Researcher: This site on a bacterial prolyl aminopeptidase mixes acidic side chains with aromatic and aliphatic patches. A binder has to cover the greasy surfaces without stranding the charges beside them. Ours is an 83-residue minibinder.

The target sequence is: MNIYPIDSSSLMLLKEISIRTFKETFSHSNTPEDMEVYLAAHFSTEQLQSELANPHSNFYFAEINNKVVGYLKLNFSTAQTESFDLNAVEIERIYVLSQFQGTGIGKRLYQHALEFAKQRMAKYLWLGVWEHNSKAIEFYKKNGLEIFDKHIFRLGDDEQTDWLMRIELN

The starting binder is: MRAIFRAAARALRFMVRFGRRSLRDGRIVASYLRRLAEKASPEEAEVLRELAAELESRGFKSSQELVEELSEMIRELEERSRE

Modeller: All the structures and binding effects here are computed, and none is measured. Each round is compared with the baseline, the best design up to that point.

Researcher: We begin with M15K in the binder's first helix, S22D in the following loop and R35H in helix 2. Is that variant a stronger binder?

Modeller: No, it is predicted to be far weaker, and no reliable bound structure emerges. In the baseline, Met15 rests on target His42, Ser22 hydrogen-bonds to target Glu92, and Arg35 only grazes the target. An aspartate beside Glu92 could be repelled, but any of the replacements may contribute.

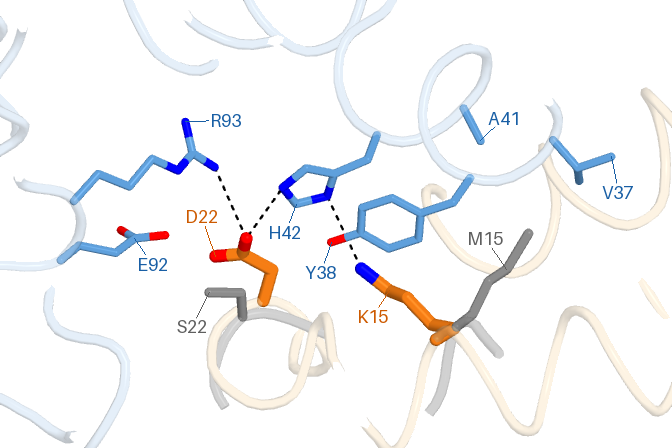
S22D and M15K near target Glu92 and His42, with old side chains gray, new ones orange and target residues blue. In every panel, a dashed line is a polar contact in that particular model; only those that persist from model to model count as bonds in the text.

Researcher: Do R17Y and R20H in that loop, with R24K in helix 2, retain, exceed or fall short of the baseline's binding?

Modeller: They fall short in the prediction. Tyr17 replaces a salt bridge to target Asp158 with a hydrogen bond and packing. His20 keeps target Phe153 but loses Trp130 and the Asp162 salt bridge. Lys24 bonds to the backbone of target Gln80, where arginine also reached Ala79. Losing charge pairs on an acidic surface is a plausible cost.

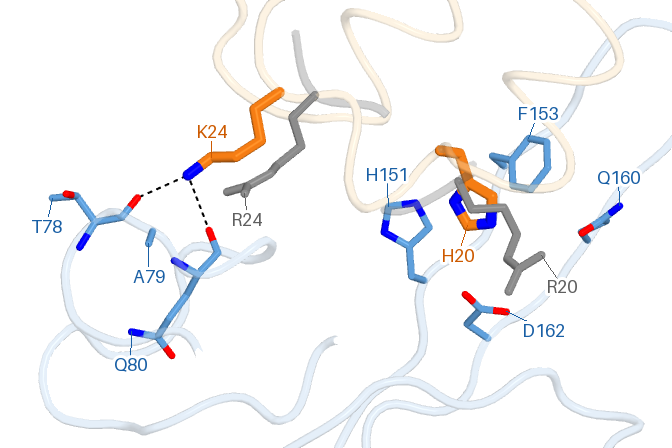
R20H and R24K beside target Phe153, Asp162, Ala79 and Gln80.

Researcher: Would F14Q, I28Y and S71V, in helices 1, 2 and 4, hurt the binder's grip?

Modeller: Yes, modelled binding weakens. Phe14 lies across target Asn30, Asp34, Met35 and Tyr38, whereas glutamine touches only Asp34. Tyr28 adds a hydrogen bond to target His42, and Val71 settles against target Leu155. Those gains may not repay the lost aromatic surface.

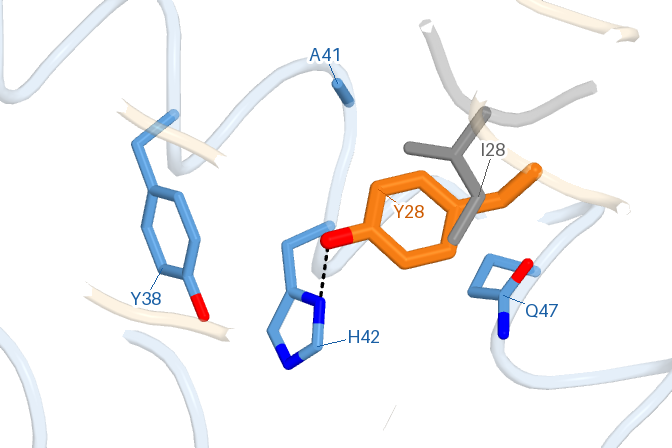
I28Y among target Ala41, His42 and Gln47.

Researcher: Does R17L, with S63Y and Q64L in helix 4, raise, lower or preserve binding?

Modeller: It lowers predicted binding sharply, leaving no trustworthy pose. Leucine cannot reproduce Arg17's salt bridge to target Asp158. Ser63 and Gln64 only brush target His151 and Phe153, and greasier groups might fit poorly there. The effects cannot be separated.

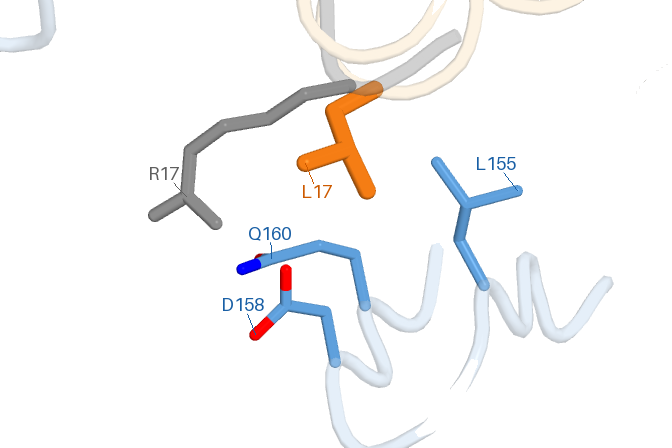
R17L near target Leu155, Asp158 and Gln160.

Researcher: Would R21L in the loop, plus S31A and Y32F in helix 2, compromise the hold?

Modeller: Yes, the computed hold is weaker. Arg21 pairs with target Glu90 and Asp162 and hydrogen-bonds to Thr81, while leucine merely leans on Thr81 and Glu92. Binder position 31 has no lasting contact either way, and Phe32 keeps tyrosine's contact with target Val37. That makes the lost arginine the likeliest cause.

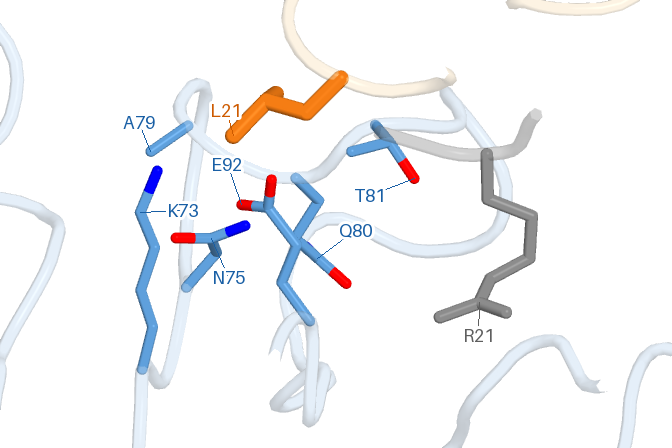
R21L near target Thr81 and Glu92, with the old binder overlaid on the new pose.

Researcher: Is I74V, in helix 4, a stronger binder?

Modeller: No, it is expected to bind about as well. Both side chains touch target Leu155, so the extra carbon seems dispensable. The baseline is still the starting design.

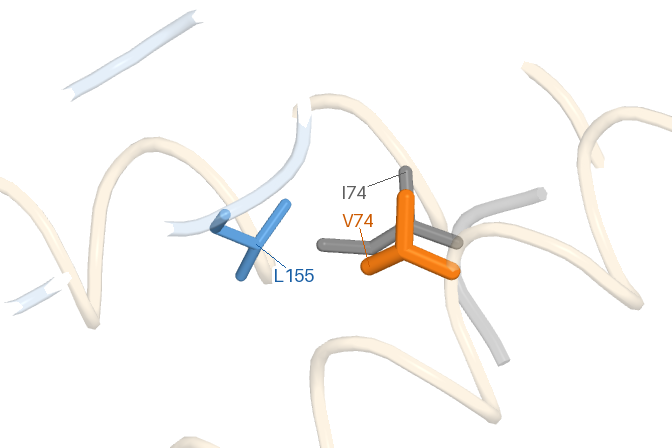
I74V against target Leu155.

Researcher: Does R20Q alone retain, exceed or fall short of the baseline?

Modeller: Its predicted binding falls short. Glutamine touches target Phe153 and Gln160 but gives up Trp130 and the Asp162 salt bridge. In this setting, arginine's charge and reach appear useful.

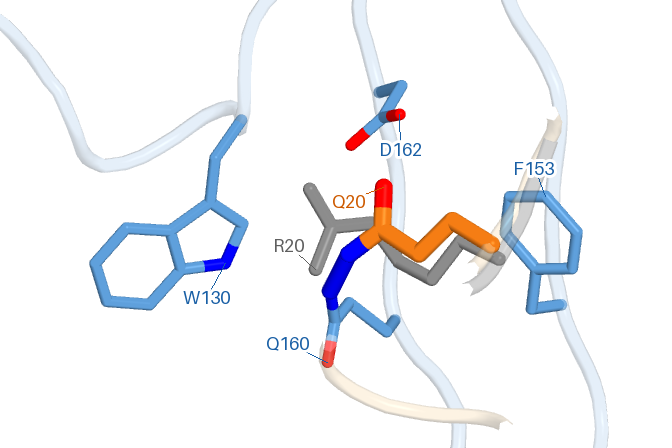
R20Q among target Trp130, Phe153, Gln160 and Asp162.

Researcher: Would L70I, in helix 4, hurt the grip?

Modeller: No, it is predicted to improve it, and this becomes the baseline. Neither side chain makes lasting contact with the target. Elsewhere, binder Arg13 gains a bond to target Leu155's backbone, Arg21 pairs with target Glu82, and Phe18 trades packing on target Tyr38 for Asn30. Arg20 loses some packing. Isoleucine may adjust the binder's own fold, but the contacts do not establish why it helps.

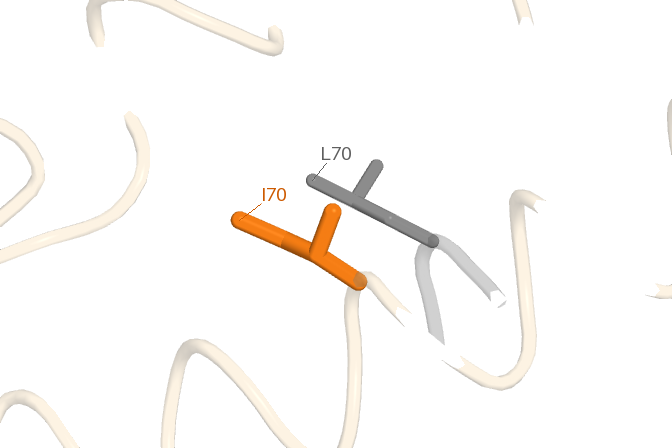
L70I, with no target residue close enough to draw.

Researcher: Does F18V, in the loop, raise, lower or preserve binding?

Modeller: It lowers modelled binding. Valine still meets target Phe22 and Phe26, and exchanges Asn30 for Tyr38. Farther away, binder residues 62 to 64 lose contacts with target Thr81, Glu82 and His151. The cost may therefore lie in how the whole binder sits.

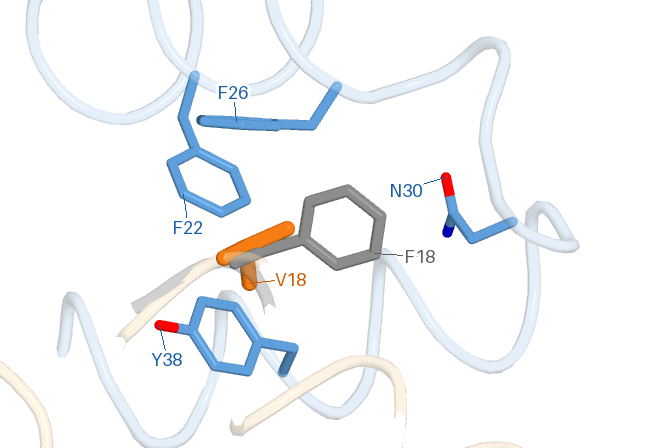
F18V among target Phe22, Phe26, Asn30 and Tyr38.

Researcher: Would L23R, also in the loop, compromise the hold?

Modeller: Yes, severely, according to the prediction. Leu23 only skims target His42. Arginine reaches target Phe153 and pairs with Asp162, but the binder moves, Arg20 leaves Phe153 and Arg21 loses its bond to target Thr81. Here the newcomer seems to compete with its neighbours for partners.

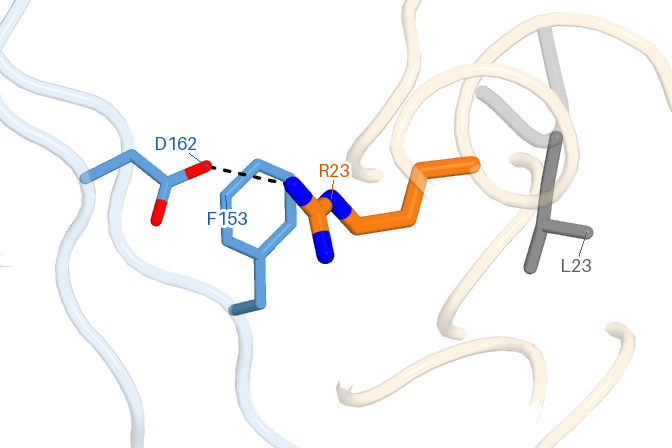
L23R near target Phe153 and Asp162, with the old binder overlaid on the new pose.

Researcher: Is F18V combined with R20P and Q64A a stronger binder?

Modeller: No, predicted binding is about level, and the baseline stands. Val18 packs as it did alone. Pro20 keeps target Phe153 without the Asp162 salt bridge, and Ala64 loses glutamine's bond to the backbone of target Ile152. New hydrogen bonds from binder Arg10, Arg17 and Arg21 may compensate, or proline may steady the loop. Evidently neither Phe18 nor Arg20 is required in every context.

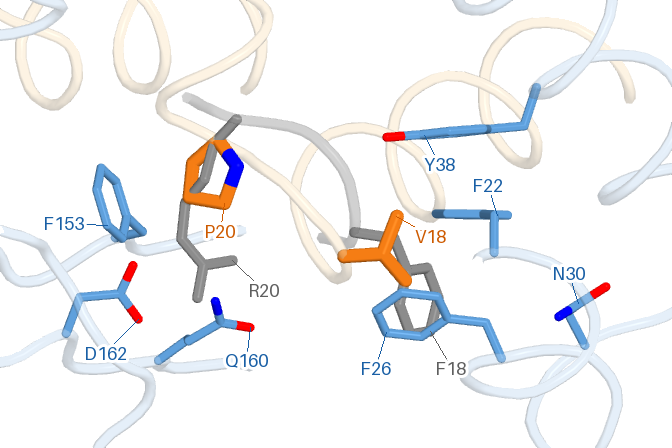
F18V and R20P near target Phe22, Phe26, Tyr38 and Phe153.

Researcher: Do M15N and V16L in helix 1, with F18Y, retain, exceed or fall short of the baseline?

Modeller: They fall far short in the prediction. Asn15 swaps packing on target Tyr38 and His42 for a hydrogen bond to His42. Leu16 touches target Phe153 instead of Leu155, and Tyr18 adds bonds to target Ser29 and Asn30. Binder Arg21, Ser22 and Ser71 lose hydrogen bonds, so the local gains may come at the expense of the overall fit.

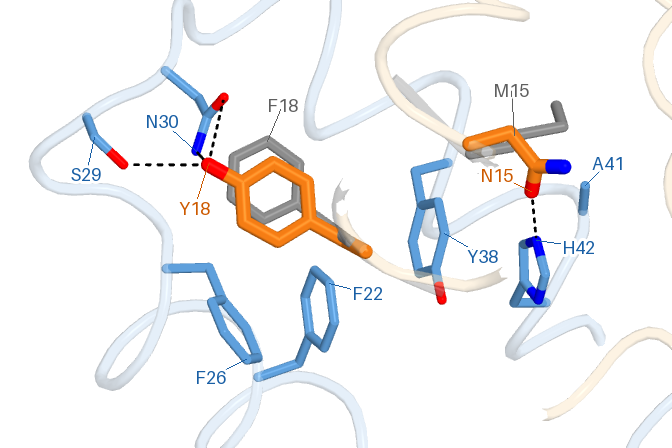
F18Y and M15N near target Ser29, Asn30, Tyr38 and His42.

Researcher: Would Q64E alone hurt the grip?

Modeller: Yes, binding is expected to weaken. Gln64 rests on target His151 and bonds to Ile152's backbone, while glutamate scarcely reaches His151. Binder Ser62 and Ser63 also let go of target Glu82 and Thr81. In this arrangement, the acid seems to seat helix 4 less well.

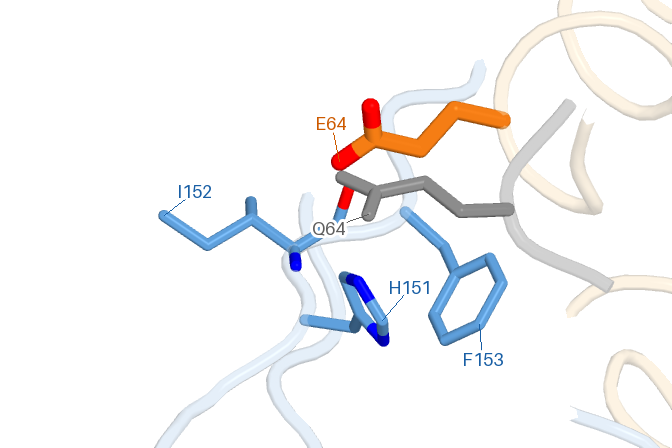
Q64E beside target His151, Ile152 and Phe153.

Researcher: Do L23R, R24H and Q64E together raise, lower or preserve binding?

Modeller: They raise predicted binding, and all are carried into the new baseline. The binder repositions, and Arg23 now lies along target residues 81 to 83, bonding to the backbone of Thr78, Gln80 and Thr81. His24 keeps arginine's bonds to Thr78 and Gln80 but no longer rests on Thr81. Glu64 packs against target His151 and Phe153 and bonds to Ile152's backbone.

L23R and Q64E each did worse alone. Perhaps the shorter histidine makes room for Arg23, but R24H is not tested separately, so the credit belongs to the combination.

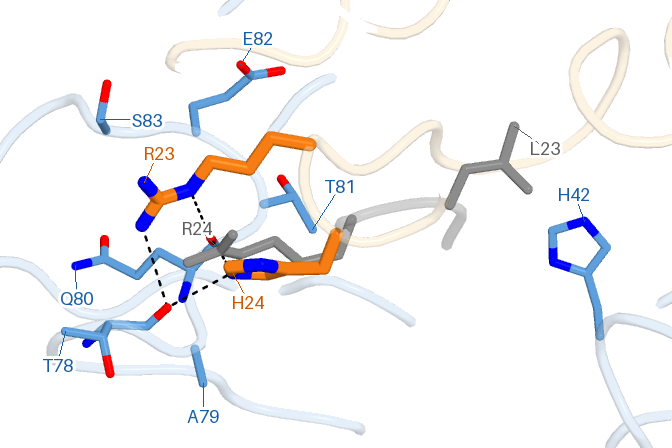
R24H and L23R along target Thr78, Gln80, Thr81, Glu82 and Ser83.

Researcher: Would R10K in helix 1, with R20E and R23K, compromise the hold?

Modeller: Yes, the predicted loss is large. Lys10 preserves the salt bridge to target Asp34. Arg20, however, now pairs with target Glu82, Glu90 and Asp162, and glutamate forfeits them all, probably through repulsion. Lys23 makes no lasting contact, so its positive charge does not reproduce arginine's backbone bonds.

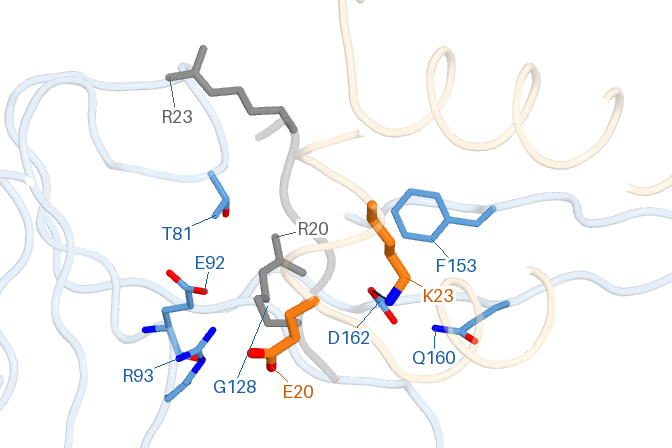
R20E and R23K with target Thr81, Glu92, Arg93 and Asp162.

Researcher: Is R23Y a stronger binder?

Modeller: No, it is modelled as much weaker. Tyrosine loses Arg23's whole network with the target loop, the pose changes, and binder Met15 and Phe18 lose backbone hydrogen bonds. This arrangement appears to depend on arginine's long reach and multiple hydrogen-bond donors.

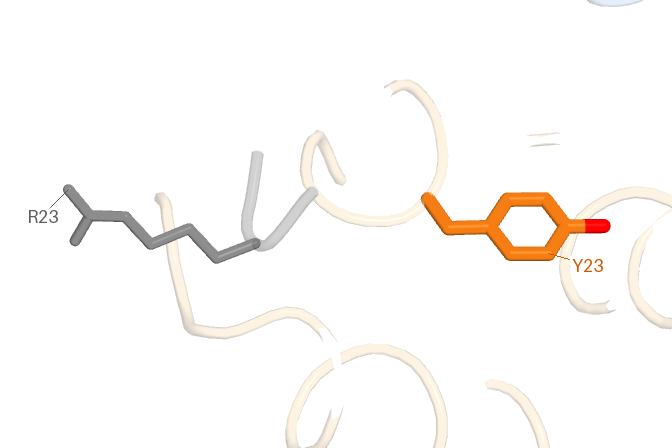
R23Y, with the old binder overlaid on the new pose and no target residue near enough to draw.

Researcher: Does S71M, in helix 4, retain, exceed or fall short of the baseline?

Modeller: It retains the predicted binding and is not adopted. Methionine rests on target Leu155, which serine only grazes. Binder Phe14 gains packing while Met15 and Phe18 lose backbone bonds, and these changes may cancel.

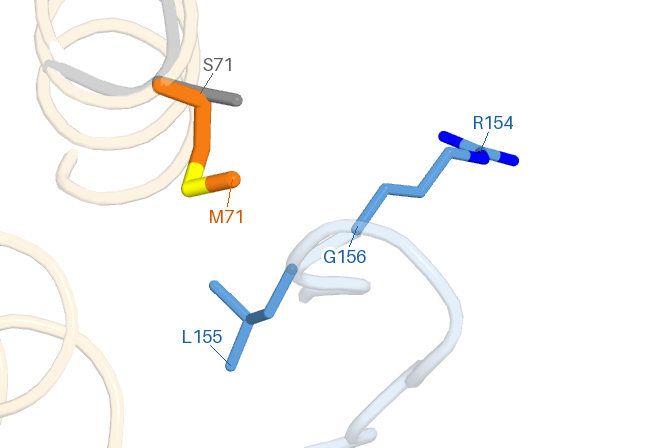
S71M beside target Arg154, Leu155 and Gly156.

Researcher: Would R21F hurt the grip?

Modeller: Yes, predicted binding drops greatly. Arg21 lies on target Phe153, hydrogen-bonds to Gln160 and pairs with Asp162. Phenylalanine does none of this and only brushes Glu82. As with leucine earlier, a hydrophobic group seems unable to serve these polar partners.

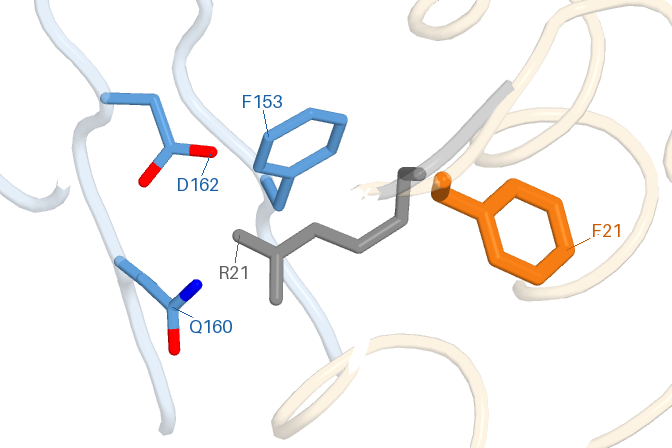
R21F with target Phe153, Gln160 and Asp162.

Researcher: Which design is best overall?

Modeller: The one carrying L70I, L23R, R24H and Q64E. Its predicted binding is far better than the start's, and its modelled interface is confident.

Its sequence is: MRAIFRAAARALRFMVRFGRRSRHDGRIVASYLRRLAEKASPEEAEVLRELAAELESRGFKSSEELVEEISEMIRELEERSRE

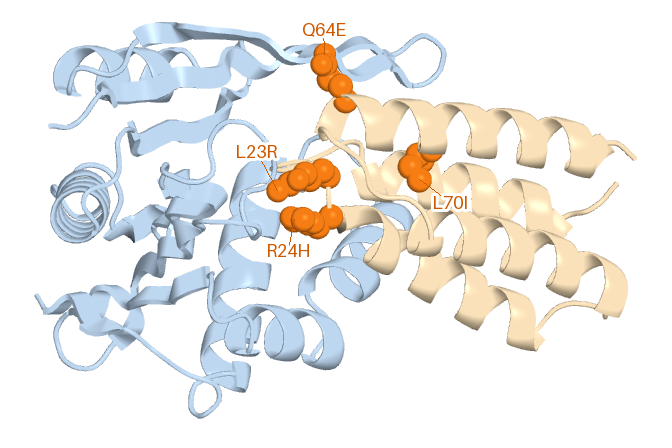
The final complex, with the target pale blue, the binder pale orange and the side chains that differ from the start as orange spheres.

Researcher: What does this target want from a binder?

Modeller: The predictions favor an arginine-rich loop facing its acids. Binder Arg20 serves target Glu82, Glu90 and Asp162, and Arg21 spans Phe153, Gln160 and Asp162. Arg23, alongside His24, grips the backbone of the target loop from Thr78 to Thr81. Binder Arg10 and Arg17 add salt bridges to target Asp34 and Asp158.

Around that polar centre, the favored design packs Phe18 against target Phe22 and Phe26, Phe14 against Asn30 and Asp34, and Met15 and Ile28 against Ala41. Binder Val16 and Val67 cover target Leu155, while Ser63 and Glu64 meet His151 and Phe153. Isoleucine is preferred at binder position 70, away from the target, and positions 71 and 74 tolerate some change in size.

The predictions argue against hydrophobic replacements for Arg21, tyrosine in place of Arg23, and probably acids at binder positions 20 and 22. They also warn against taking Arg23 or Glu64 in isolation, since those are favored only together and in the company of His24.